Engineer: An arginine sits on one of the target's strands, just before a loop carrying a valine and an aspartate. The target is a DUF2835 domain-containing protein from Halomonas, possibly just one domain of it, and the binder is a nanobody, numbered sequentially along its chain.

Target: MHSIDVILHLSVTECLAYYEGRYDNVRARSVDGRWVVFPAHAVQRVVGHEGVHGVFRITFTDQGRFHHIVPLNRY

Starting nanobody: QVQLVESGGGLVQPGGRLRLSCAASGFTSTIIAMQWYRQSPGTERELVAAITSGGGYTDYGDSVKGRFTISRDNAKTTVYLEMNSLKPEDTATYYCSAFDDDRDYWGRGTQVTVSS

How do the two meet?

Analyst: Every effect I describe is judged from a computed structure of the interface, so neither structures nor outcomes are measured. That arginine is the target's R29. From the binder's CDR3, F99 lies against it, D100 hydrogen-bonds to it through the backbone, and D104 forms a salt bridge with it. CDR1 and CDR2 cover a hydrophobic patch of target I7, V31 and V55, while framework residues Y37 and L47 meet target D32.

Engineer: With the start as the running best, what do T30S in CDR1 and F99W in CDR3 do?

Analyst: They bring a large predicted loss. Binder T30 has no stable contact, whereas F99 rests on target I7, R29 and G33. The mutant cannot be placed reliably. Tryptophan may be too bulky there, but the changes are not separated.

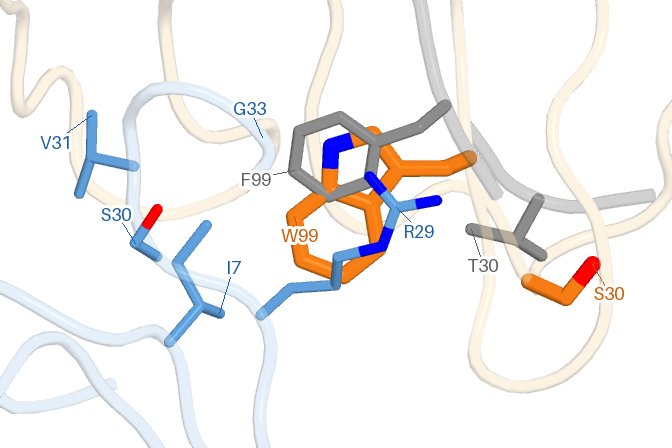
F99W and T30S near target I7, R29 and G33, with old side chains gray, new ones orange and target residues blue. The close-ups each come from a single predicted structure, whose polar contacts are dashed; the text goes by what most predictions agree on, which may be fewer bonds.

Engineer: What about G55P with Y57G, both in CDR2?

Analyst: That mutant is far less likely to bind, by the model, and its position is uncertain. Binder G55 makes a backbone hydrogen bond to target N73, while Y57 hydrogen-bonds to target D5 and covers V31, V55 and L72. Glycine removes that whole side chain, and proline may distort the loop.

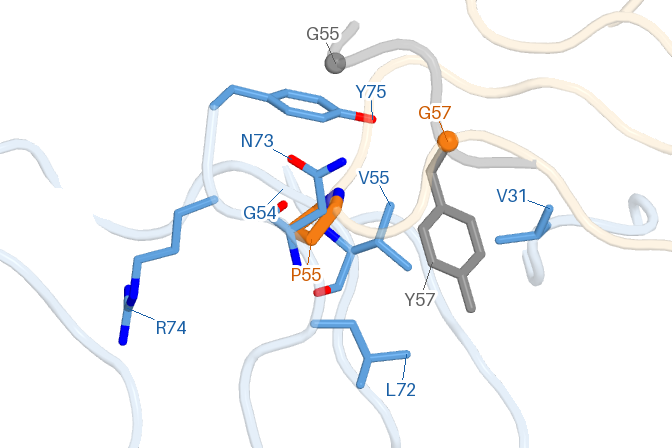
Y57G and G55P laid onto the earlier pose, near target V31, V55, L72 and N73.

Engineer: And Y57N with D59A in the same loop?

Analyst: Predicted affinity is lower. Binder D59 only grazes target V31, so I suspect the tyrosine change: asparagine can hydrogen-bond but lacks the ring's reach and hydrophobic surface. No dependable pose emerges to check that.

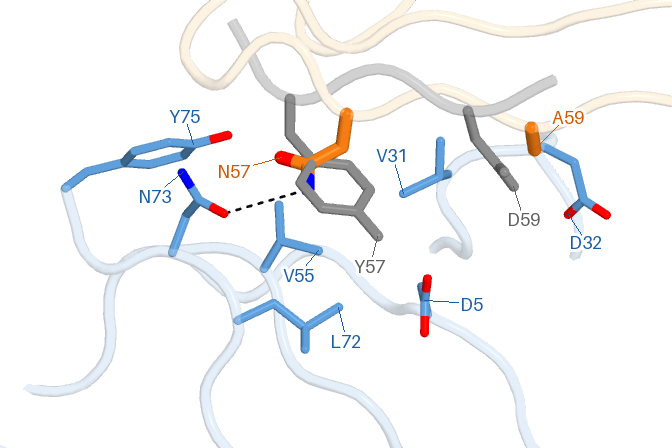
Y57N and D59A near target D5, V31, V55 and L72.

Engineer: How do G55I, F99H and D104I fare together?

Analyst: They are expected to reduce affinity sharply, leaving no settled arrangement. Isoleucine at 104 cannot form the salt bridge to target R29, histidine makes position 99 more polar, and a branched residue replaces the glycine bonded to target N73. Any of these could contribute.

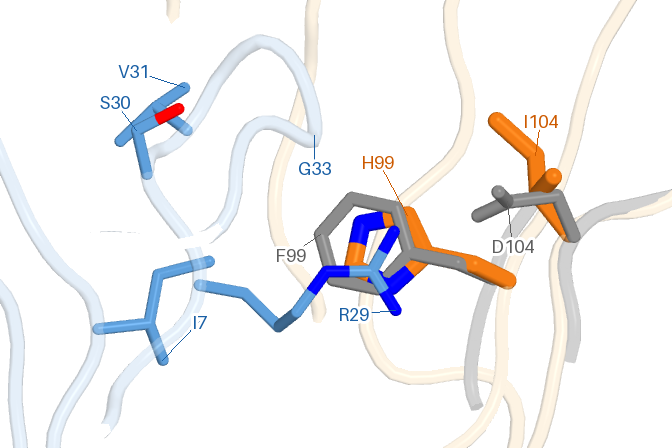
F99H and D104I laid onto the earlier pose, near target I7, R29 and G33.

Engineer: What does A33S in CDR1 do on its own?

Analyst: It is predicted to bind much worse. Binder A33 only brushes target I7 and V31, yet with serine the model finds no convincing fit. Such light contacts do not explain so large an effect, though a hydroxyl may be unwelcome beside hydrophobic side chains.

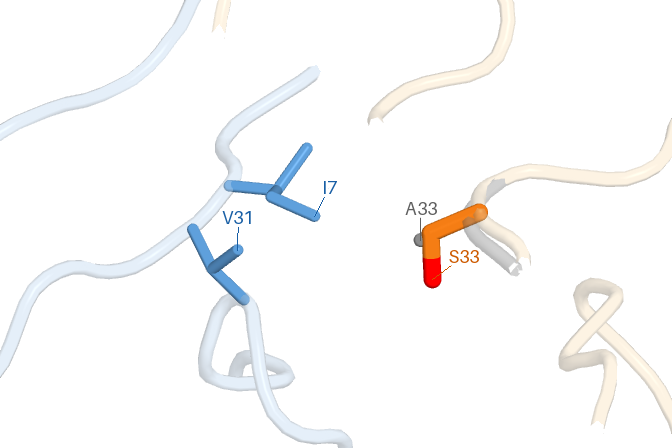
A33S laid onto the earlier pose, near target I7 and V31.

Engineer: Suppose the mutant carries Y57L and F99H.

Analyst: The predicted loss is large, and the placement is unreliable. Leucine is hydrophobic but cannot supply the tyrosine's hydrogen bond to target D5. Histidine keeps a ring at 99, though a more polar one for the surface around target I7.

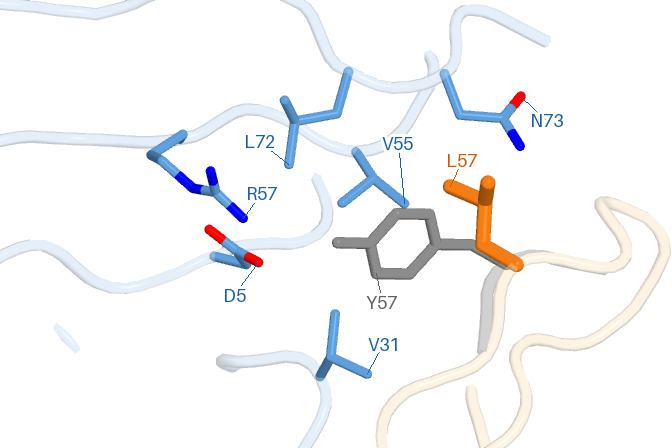
Y57L laid onto the earlier pose, near target D5, V31, V55 and L72.

Engineer: What happens with G55K, Y57Q and F99Y?

Analyst: Predicted affinity is much lower. Glutamine gives up the ring over target V31, V55 and L72, lysine adds bulk and charge near target N73, and tyrosine adds a hydroxyl at 99. Without a trustworthy structure, I cannot apportion the effect.

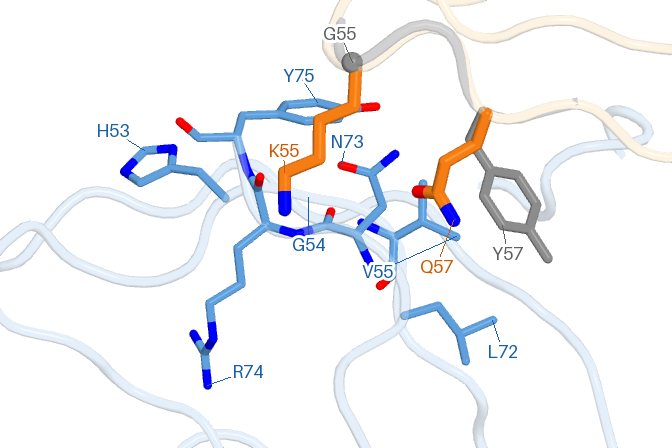
Y57Q and G55K laid onto the earlier pose, near target V55, L72 and N73.

Engineer: And G55S paired with Y57L?

Analyst: By the model, this one is much less likely to bind and has no clear docking position. Serine could in principle keep the backbone bond to target N73, but the loop may need glycine's flexibility. Leucine again lacks a hydroxyl for target D5.

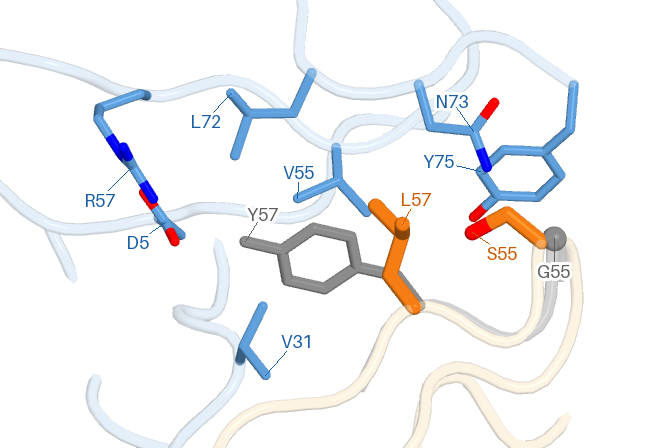
Y57L and G55S near target D5, V55, L72 and N73.

Engineer: How about I32T, G54N and F99W, one in each CDR?

Analyst: The trio is predicted to bind far worse. In the running best, binder I32 leans on target I7, and G54 bonds through its backbone to target Y75. The mutant's contacts are unresolved, but threonine offers less hydrophobic surface, and tryptophan could crowd the same area.

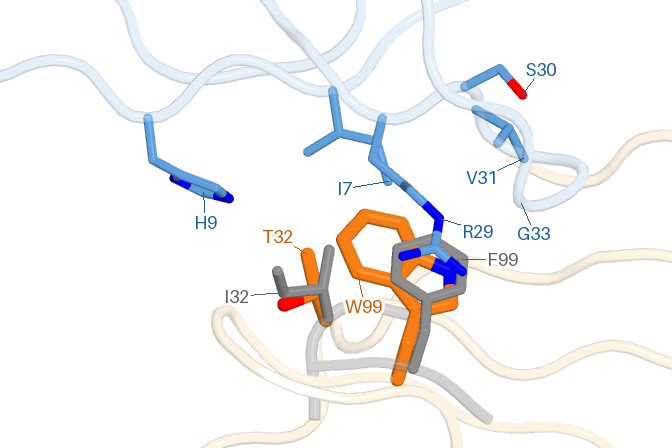
F99W and I32T near target I7, H9, R29 and G33.

Engineer: What comes of A33S, G54A and G55P?

Analyst: A large predicted loss, with no firm pose. A33S does that by itself, so this says little about replacing the glycines whose backbones bond to target Y75 and N73.

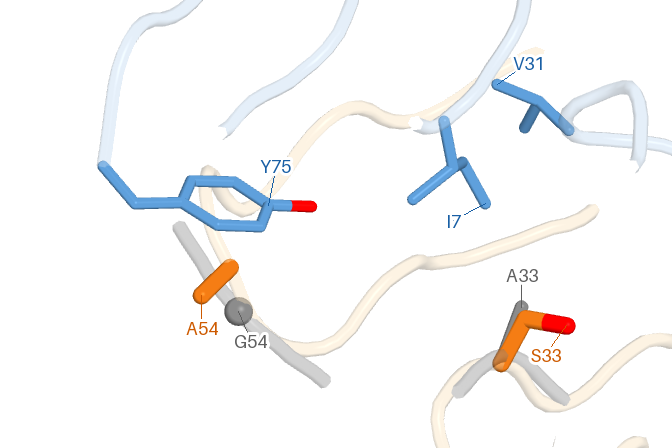
A33S and G54A laid onto the earlier pose, near target I7, V31 and Y75.

Engineer: Take F99W with D101T, both in CDR3.

Analyst: Expected affinity falls steeply, and the binder is again hard to place. Its D101 has only a glancing contact with target W35. Every mutant with tryptophan at 99 fares badly, which suggests limited room beside target R29 and G33, although that change never appears alone.

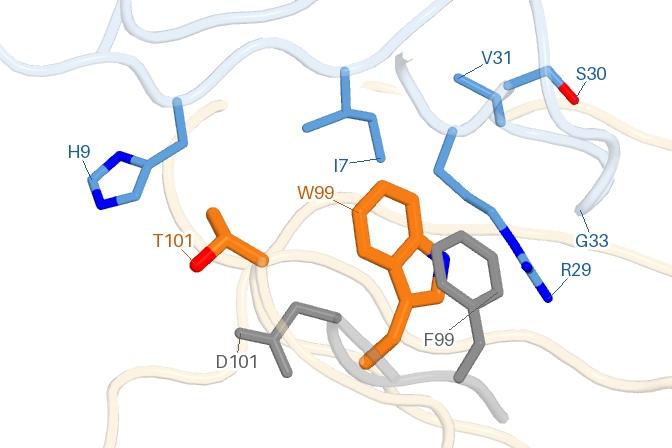
F99W and D101T near target I7, R29 and G33.

Engineer: What does T52V in CDR2 do?

Analyst: It gives a predicted gain and becomes the running best. Threonine sits against target I7 and V31; valine keeps those contacts and also reaches target V55 and Y75. The side chains are nearly the same shape, with a methyl replacing a hydroxyl, so the gain probably comes from matching a hydrophobic patch with a fully nonpolar residue.

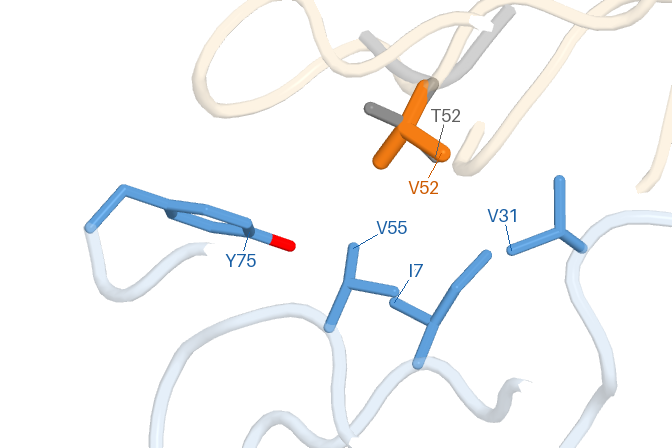
T52V near target I7, V31, V55 and Y75.

Engineer: On that background, what about Y57L with D101E?

Analyst: The pair is expected to reduce affinity. Binder Y57, which now also contacts target N73, gives way to a leucine that holds only V55, losing the D5 hydrogen bond and the packing on V31, L72 and N73. Glutamate at 101 skims target W35 just as aspartate does, so the missing tyrosine is the likelier cause.

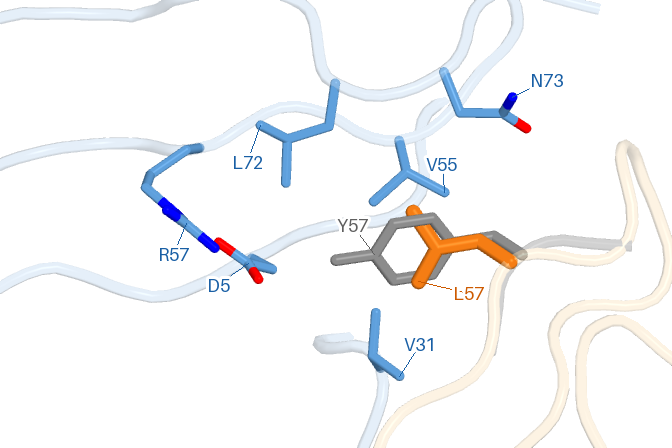
Y57L near target D5, V31, V55, L72 and N73.

Engineer: And I32L in CDR1 with F99V and R103D in CDR3?

Analyst: This mutant is far more likely to bind, by the model, and takes over as the running best. Leucine at 32 shifts from target I7 to R29. Valine at 99 lets go of I7 but keeps target R29 and G33. Position 103, whose arginine hardly meets R29, now makes a backbone hydrogen bond to it. Swapping positive for negative charge plausibly suits that neighbor, and the smaller valine may make room for the leucine, but no single change can take the credit.

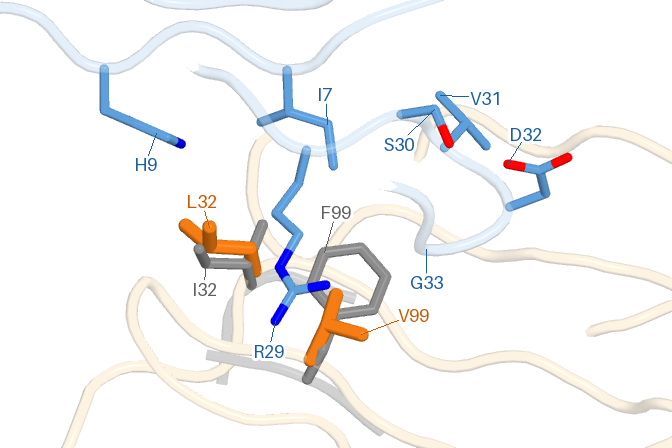
F99V and I32L near target I7, H9, R29 and G33.

Engineer: What about S53T in CDR2?

Analyst: Predicted affinity is essentially unchanged. Neither serine nor threonine makes a lasting contact with the target, so the extra methyl seems to have nothing to act on. The running best keeps its serine.

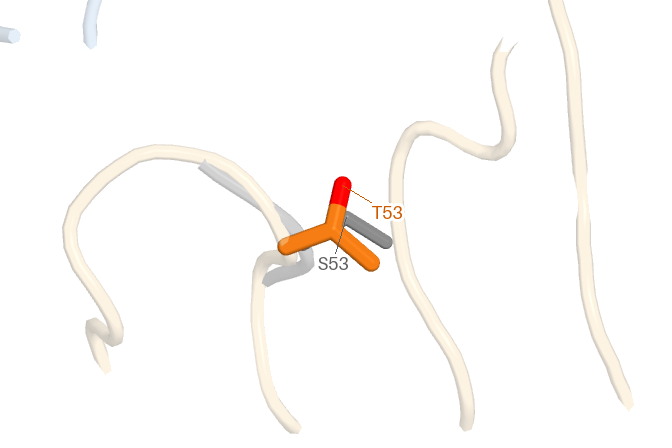
S53T, with no target residue close enough to be drawn.

Engineer: How does the combination of A33P, G54S and Y57V do?

Analyst: It is predicted to bind much worse, and its placement is doubtful. Binder G54 by now only brushes target N73 and Y75. Valine cannot span target D5 to L72 as the tyrosine does, and proline at 33 may disturb the backbone beside target I7 and V31.

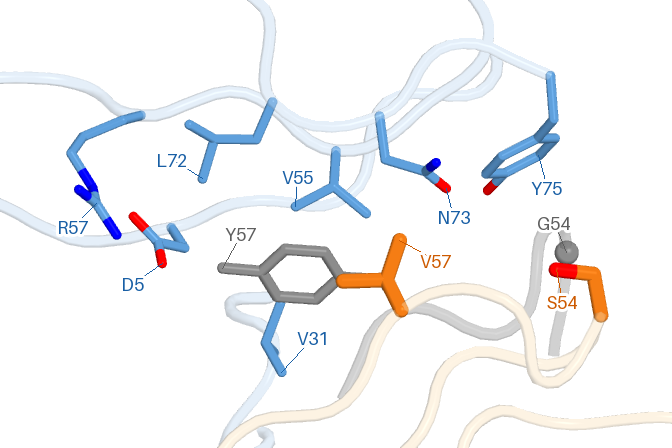
Y57V and G54S laid onto the earlier pose, near target D5, V55, L72 and Y75.

Engineer: Consider A33L, D59N and D100Y.

Analyst: Together they cause a large predicted loss. Leucine at 33 does press on target I7, and asparagine removes a negative charge near target D5. But position 100 loses its backbone bond to target R29, and other packing disappears: binder L32 from target R29, binder Q35 from target D32, and binder A50 from target V31. The bulkier residues may push the surfaces out of register.

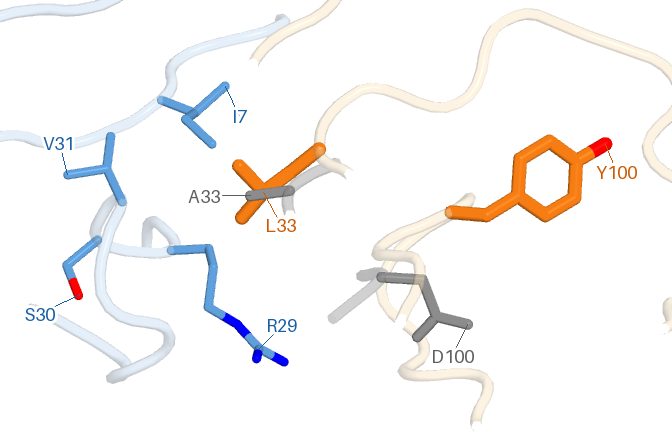
A33L and D100Y near target I7, R29 and V31.

Engineer: What about S53T together with D102R in CDR3?

Analyst: They are expected to enhance affinity, and both join the running best. T53 still has no stable contact, and arginine at 102 only grazes target R29 and W35, as the aspartate does. Elsewhere, binder L32 gains packing on target I7. Since S53T alone is neutral, D102R or the pairing probably matters, but their own contacts do not explain why.

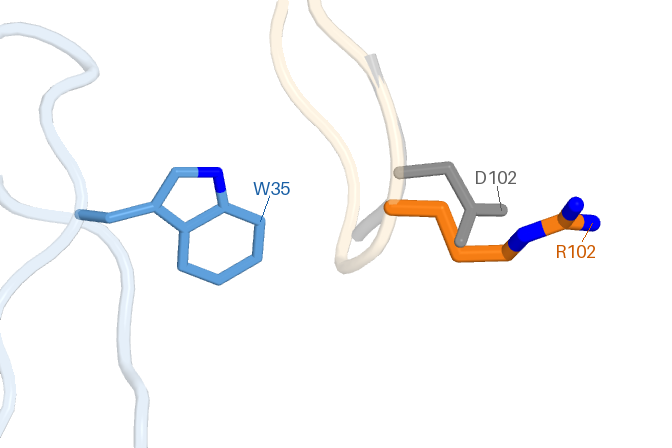
D102R near target W35.

Engineer: Which design comes out best overall?

Analyst: The one carrying I32L, T52V, S53T, F99V, D102R and R103D. Its modelled interface is confident, and it is predicted to bind far better than the start.

Final nanobody: QVQLVESGGGLVQPGGRLRLSCAASGFTSTILAMQWYRQSPGTERELVAAIVTGGGYTDYGDSVKGRFTISRDNAKTTVYLEMNSLKPEDTATYYCSAVDDRDDYWGRGTQVTVSS

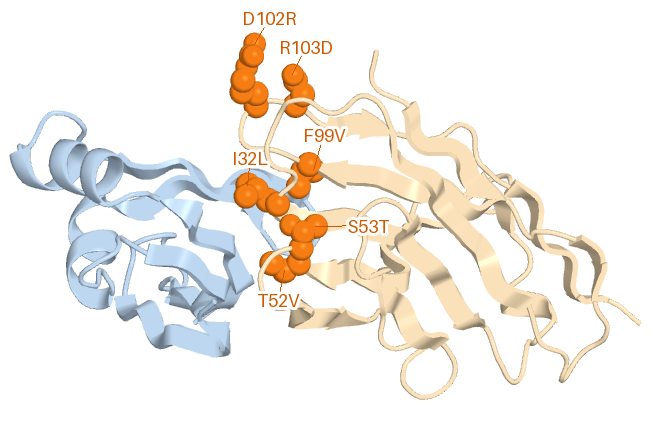
The whole final complex, target pale blue and binder pale orange, with side chains that differ from the start as orange spheres.

Engineer: So what does this target want from a binder?

Analyst: The predictions favor nonpolar cover for its hydrophobic patch and a mix of packing and polar partners for its arginine. Valine at binder position 52, against target I7, V31 and V55, is the only gain traced to a single change. Beside it, they favor tyrosine at 57, whose ring covers the patch while its hydroxyl can reach target D5. Every mutant replacing it fares worse, though always with other changes present.

Around target R29, the favored set is L32 and V99 for packing, D100 and D103 for backbone hydrogen bonds, and D104 for the salt bridge. Binder L32 also reaches target I7 and H9, while binder Q35, Y37, L47 and A50 hold the loop at target V31 and D32.

The predictions argue against serine at 33, where alanine is the safest choice. Less firmly, since these changes come only in combinations, they argue against tryptophan, histidine or tyrosine at 99, replacing the glycines at 54 and 55, and putting uncharged, bulky residues at 100 or 104.